The starting design is an antibody Fv modelled against a DUF3081 family protein from Marinobacterium.

Target: MEHRFSVVSALKAFNRITQRGEKGAEGHVLDGVTARAEYDGYTVSMTDGRVTLYIYFHNKYKFDFERSADLDRFMETLERLSE

Starting design: VH: EVQLVESGGGLIQPGGSLRLSCVVSGFTVSKYLMSWIRQAPGKGLEWVSVILTEGETDYADSVKGRFTISRDSSQNTLYLQMNSLRAEDTAVYYCARFTFTDSAWGQGTLVTVSS VL: DIQMTQSPSPLSASVGDRVTITCQASQDILAFLNWYQQKPGKAPKLLIHDAHRLQAGVPSRFSGSGSGTDFTFTISSLQPEDIATYYCQQYFSIPRTFGGGTKVEIK

Predicted complex (target, then binder):
Amino acid sequence: MEHRFSVVSALKAFNRITQRGEKGAEGHVLDGVTARAEYDGYTVSMTDGRVTLYIYFHNKYKFDFERSADLDRFMETLERLSE
Amino acid sequence: EVQLVESGGGLIQPGGSLRLSCVVSGFTVSKYLMSWIRQAPGKGLEWVSVILTEGETDYADSVKGRFTISRDSSQNTLYLQMNSLRAEDTAVYYCARFTFTDSAWGQGTLVTVSS
Amino acid sequence: DIQMTQSPSPLSASVGDRVTITCQASQDILAFLNWYQQKPGKAPKLLIHDAHRLQAGVPSRFSGSGSGTDFTFTISSLQPEDIATYYCQQYFSIPRTFGGGTKVEIK
């Protein structure tokens, strides 16, 4: 399966996690992904502990990861959560 | 405790200029999305301008080229420079801090543009 | 900019009535929607964020629902202190645009 990154799709996953996920100290957790709204009022983040995605402002984003295999696994999880 | 206090409103003739100030406390003005929102008498809320944490700005079409949002972190103050004022700019002007889960507003300052 | 359309405006209801206000976005905004209450002479007060989540201290008679483009705000049993104008606001994109408002009056 090919990964297709879309900021809109990632925001759907974020919304799913905040709507259905378990609330914790740092945000909501669903399927091993923690979703957090940053205090600046327009940045959100999602992390599985190995990969972190920051969505900064329309069409801007940043991934923080060490291994491409971790990124691939993370992207698969986000795609599933966006459905 | 978060507080926002607007000042600088008043009566001005069309074509005139005013600078609104919003002194904030309980947070650092440059670390949050900050906005100016206005409300004409008896009308709804209208966003006017926004400044992002990295300094990017945007404006409603009705004020582009006439209004400038800025901030001064050393004074913890948000500004709205309003030039070439028109009667339709008459409104209460609010400064606001928006997060994803909350909003904080000032009490507003009235700007009246009338001959 | 995303346009937000509210209805009805205005709205008259009796104490104890169920009041429903709707808000429609010009594009899909997921659940990035706020509801505000504004009383005369006051700044708006945030009641609901994330389309359905009540702010702390907000009475349970207030609720919100919806996602995508169509959203609903409900007061289950209107109280005299609920006389106000209610606004939706999207925060899917910047600028965070408002609906036109719904003035709720007791009659």

All structures and binding changes here come from computer prediction, with nothing measured in the lab. Numbering runs sequentially along each chain. Binder residues are marked heavy or light, and the others belong to the target.

The heavy chain sits on the target's Glu38–Thr43 loop, where heavy Leu33, Leu52, Thr53 and Phe100 surround Tyr42. The light chain lies along a helix, packing on Leu11, Lys12 and Phe14 and hydrogen bonding to Asn15, Thr18 and Gln19. Both chains reach Phe57 on a strand.

## Variant 1

Predicted affinity after light L30S and I94E stands far below that of the starting design. Light Leu30 (CDR-L1) packs on Leu11 and Lys12, and light Ile94 (CDR-L3) on Tyr42 and Phe57. The variant has no reliable pose, plausibly because serine covers little of the helix and glutamate brings charge against aromatic rings.

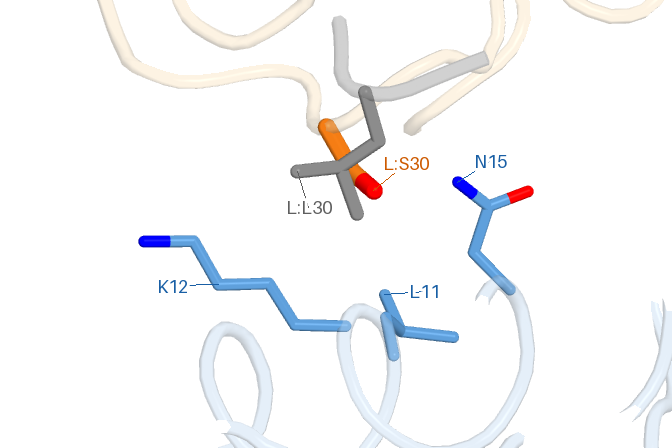
Light L30S by Leu11, Lys12 and Asn15, with the old side chain gray, the new one orange and target residues blue. Throughout, dashed lines are the polar contacts of just the one model drawn; the discussion ignores those that don't recur across predictions.

## Variant 2

Heavy L33I with light A31D likely makes a much poorer binder than the starting design. Heavy Leu33 (CDR-H1) packs on Tyr42 and bonds backbone to backbone with Asp40, while the light Ala31 backbone bonds to Asn15. The model cannot place the variant confidently. Isoleucine's branching near the backbone, or aspartate's charge, may disturb these bonds.

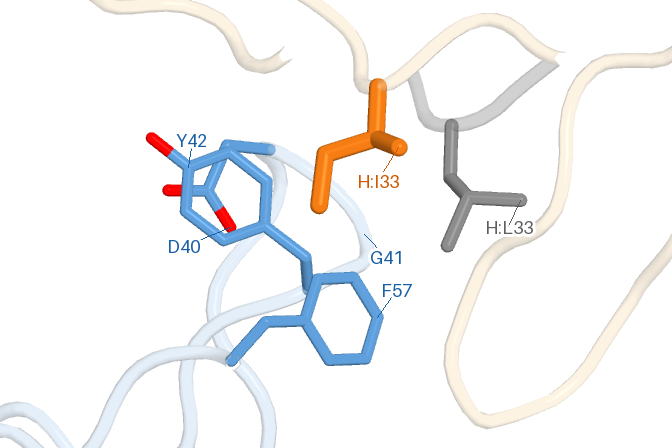
Heavy L33I near Asp40, Gly41, Tyr42 and Phe57.

## Variant 3

With heavy L33K and L52V, the Fv is predicted to be a far worse binder than the starting design. Both leucines pack on Tyr42, and heavy Leu52 (CDR-H2) also meets Phe57. The new pose is uncertain, but adding a charge and shortening a side chain probably spoils this hydrophobic cluster.

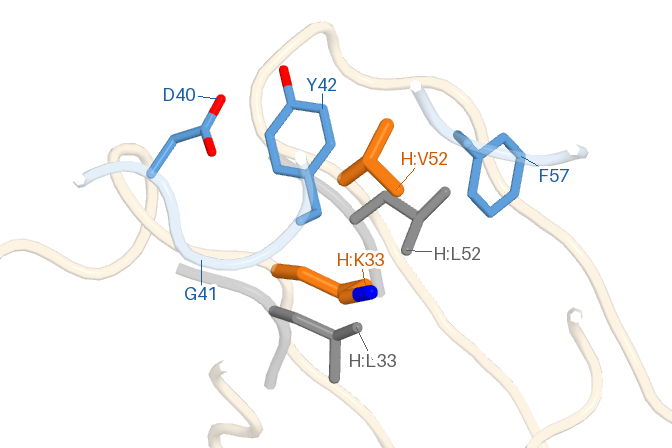
Heavy L33K and L52V around Tyr42 and Phe57.

## Variant 4

Light D50N with F92N seems to hurt predicted binding badly. Light Asp50 (CDR-L2) hydrogen bonds to Gln19 through backbone and side chain, and light Phe92 packs on Leu11. No dependable pose emerges. Asparagine can still hydrogen bond, but is a poor stand-in for a ring against leucine.

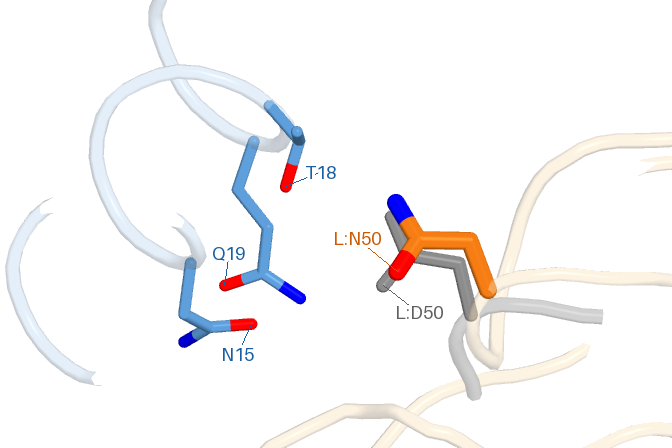
Light D50N beside Asn15, Thr18 and Gln19.

## Variant 5

Heavy F98I with light D50P gives a predicted affinity loss. Heavy Phe98 (CDR-H3) only grazes Asp40 and Gly41, whereas light Asp50 bonds to Gln19. The variant's placement is unclear, though proline's lack of a polar side chain and backbone NH could explain the drop.

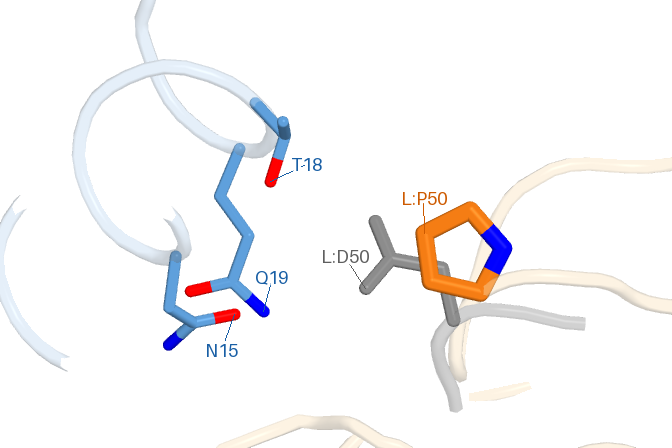
Light D50P beside Asn15, Thr18 and Gln19.

## Variant 6

Carrying heavy Y32V and light F92Y, the Fv outperforms the starting design in predicted binding. Heavy Val32 keeps the tyrosine's contact with Tyr39 and adds Asp40, and heavy Thr99 now packs on Tyr39. The smaller residue may let the target loop settle closer. Light Tyr92 keeps a ring on Leu11. This pair gives the new working design.

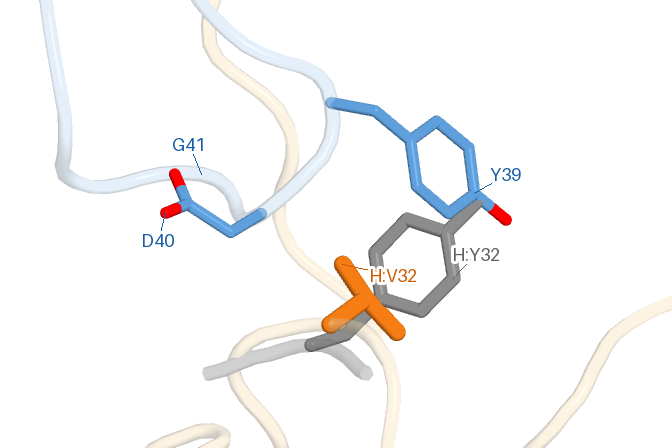
Heavy Y32V against Tyr39, Asp40 and Gly41.

## Variant 7

After heavy R97P and F100M, modelled affinity falls far below the working design's. Heavy Arg97 only brushes Tyr39, but heavy Phe100 packs on Ala37, Gly41, Tyr42, Thr43 and Val44. With no trustworthy pose, the cause is open: methionine may fill that site poorly, or proline may distort CDR-H3.

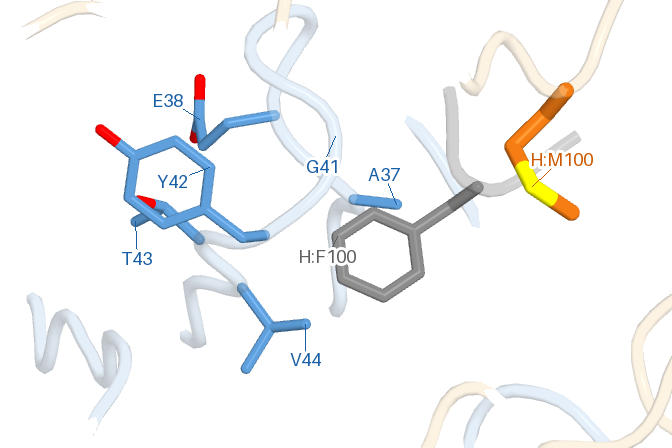
Heavy F100M, laid onto the earlier design's pose, among Ala37, Glu38 and Gly41–Val44.

## Variant 8

Light R53L with I94V is predicted to be a poorer binder than the working design. Light Arg53 (CDR-L2) bonds to the Thr18 backbone and to His28, and also packs on that histidine. Leucine makes no lasting contact. Light Val94 touches Phe57 instead of Tyr42, perhaps being too short to span both.

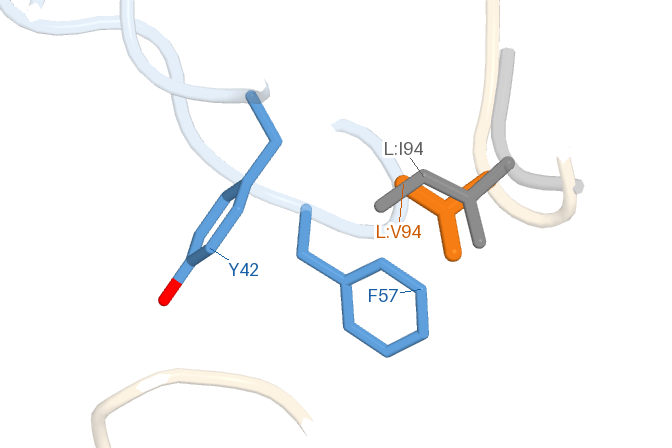
Light I94V beside Tyr42 and Phe57.

## Variant 9

The heavy E56K, light R53S variant is computed to bind about as well as the working design, which stays unchanged. Heavy Lys56 (CDR-H2) keeps glutamate's packing on Phe57 and adds packing and a hydrogen bond with His58. Heavy Thr53 gains Asp40, while light Ser53 gives up Thr18 and His28. Either the gains offset that loss or the arginine contributes little.

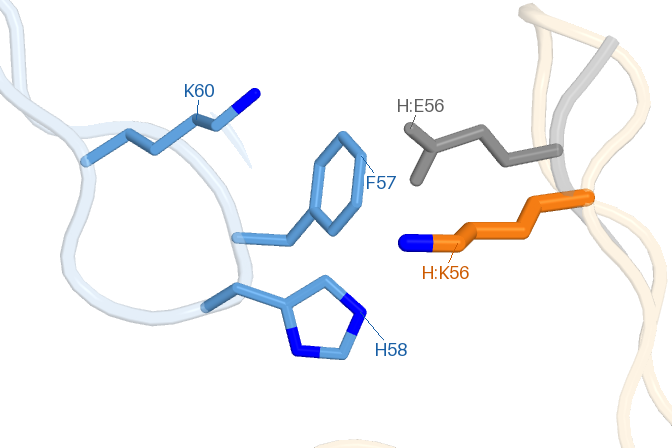
Heavy E56K near Phe57, His58 and Lys60.

## Variant 10

Heavy L52F with R97G appears to weaken predicted binding sharply. Heavy Leu52 fits against Tyr42 and Phe57, and heavy Arg97 lies at the edge of Tyr39. The complex is no longer modelled with confidence. Phenylalanine may crowd the target's rings, or glycine may loosen the base of CDR-H3.

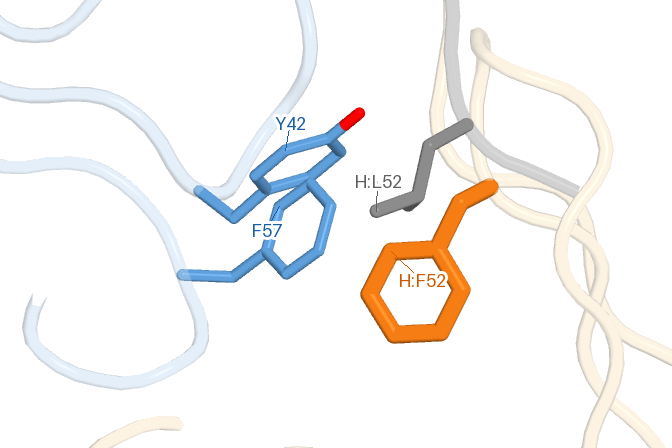
Heavy L52F beside Tyr42 and Phe57.

## Variant 11

Heavy V32Y with L33E brings a large loss of predicted affinity. These positions pack on Tyr39, Asp40 and Tyr42, and the variant finds no convincing pose. Tyrosine at heavy 32 docks well in the starting design, so suspicion falls mainly on heavy Glu33, which puts a negative charge near Asp40.

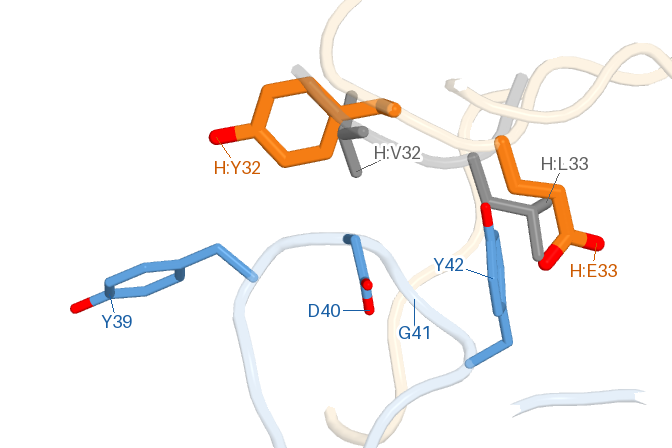
Heavy V32Y and L33E along Tyr39–Tyr42.

## Variant 12

With light A31T and L33F, the Fv beats the working design in modelled binding. Light Ala31 offers a backbone bond to Asn15 and packing on Gln19. Threonine hydrogen bonds to both, a natural use for a hydroxyl beside amides. Light 33 has no steady target contact before or after, so any effect is presumably indirect. Light Phe32 gains Leu11, and heavy Glu56 forms a salt bridge with Lys60. Both substitutions are carried forward.

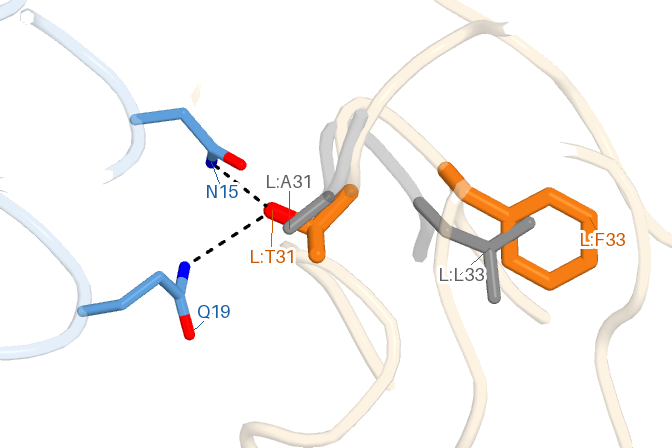
Light A31T and L33F, with Asn15 and Gln19.

## Variant 13

Light L30W with F32N puts expected affinity far below that of the working design. Light Trp30 keeps Leu11, Lys12 and Asn15 and adds Val8, but light Asn32 loses the ring's packing on Leu11, Phe14 and Phe57. Neighbouring contacts shuffle, and light Thr31 loses its bond to Asn15. Vacating that hydrophobic patch probably costs more than tryptophan can repay.

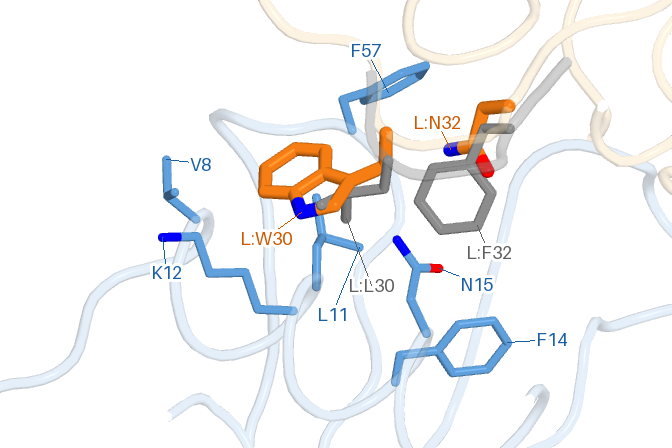
Light L30W and F32N among Val8, Leu11, Lys12, Phe14, Asn15 and Phe57.

## Variant 14

Heavy V32Y with light T31S is likely a poorer binder than the working design, by prediction. Light Ser31 keeps the bonds to Asn15 and Gln19, though light Phe32 slips off Phe57. Heavy Tyr32 loses Asp40, and heavy Arg97 and Thr99 lose Tyr39. This roughly reverses variant 6 and suggests valine suits the loop better, though serine may share the blame.

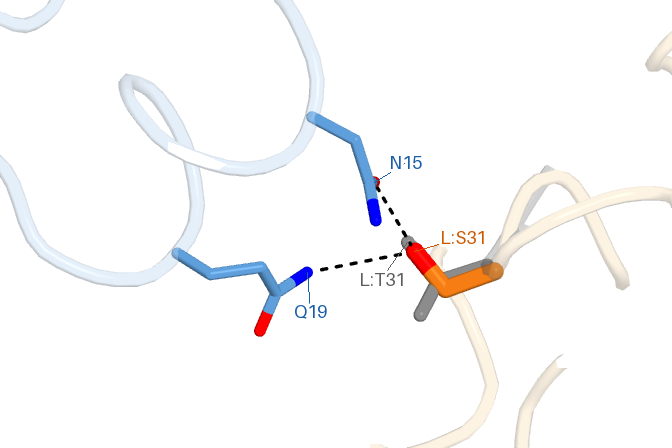
Light T31S with Asn15 and Gln19.

## Variant 15

Heavy S103A with light I94F yields a better predicted binder than the working design. Light Ile94 reaches only Tyr42 at this stage, whereas phenylalanine spans Tyr42 and Phe57, plausibly completing an aromatic cluster. Heavy Leu52 and Glu56 move onto Phe57, giving up His58 and the Lys60 salt bridge respectively, and heavy Val32 leaves Tyr39. Heavy 103 has no stable target contact either way. Both substitutions are kept.

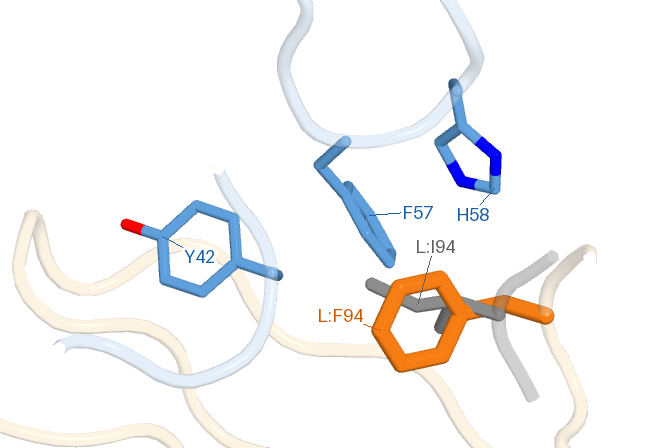
Light I94F beside Tyr42, Phe57 and His58.

## The final design

Variant 15 is the best overall, with a confidently modelled interface and far better predicted binding than the start. It carries heavy Y32V and S103A, and light A31T, L33F, F92Y and I94F. These arrive in pairs, so none can be credited alone.

Final design: VH: EVQLVESGGGLIQPGGSLRLSCVVSGFTVSKVLMSWIRQAPGKGLEWVSVILTEGETDYADSVKGRFTISRDSSQNTLYLQMNSLRAEDTAVYYCARFTFTDAAWGQGTLVTVSS VL: DIQMTQSPSPLSASVGDRVTITCQASQDILTFFNWYQQKPGKAPKLLIHDAHRLQAGVPSRFSGSGSGTDFTFTISSLQPEDIATYYCQQYYSFPRTFGGGTKVEIK

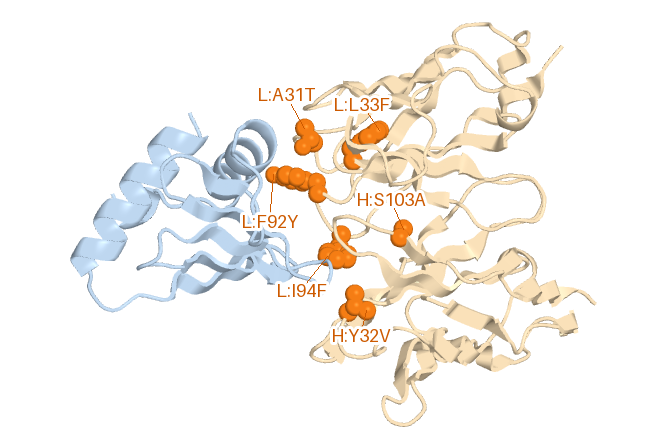
The final complex, with the target pale blue, the binder pale orange and side chains that differ from the start as orange spheres.

## What this target wants

The predictions favor hydrophobic packing around Tyr42 and Phe57, with leucines at heavy 33 and 52 and phenylalanines at heavy 100 and light 94. At heavy 32, they lean toward a compact valine against Asp40. Hydrogen bonds from heavy Leu33 to the Asp40 backbone, heavy Thr53 to Tyr42 and light Arg96 to the Gly41 backbone complete the hold on the loop.

On the helix, they favor light Leu30 and rings at light 32 and 92 over the Leu11–Phe14 patch. The Asn15–Gln19 end suits polar partners: light Thr31, Asp50 and His52. Light 53 and heavy 56 look more tolerant, at least when changed together.

The designs predicted to fare worst put charged or small polar residues into the hydrophobic sites, or replace heavy Leu33, Leu52 or Phe100, even with other nonpolar side chains. Proline or glycine at heavy 97 and proline at light 50 also look best avoided, although each is tested only alongside another substitution.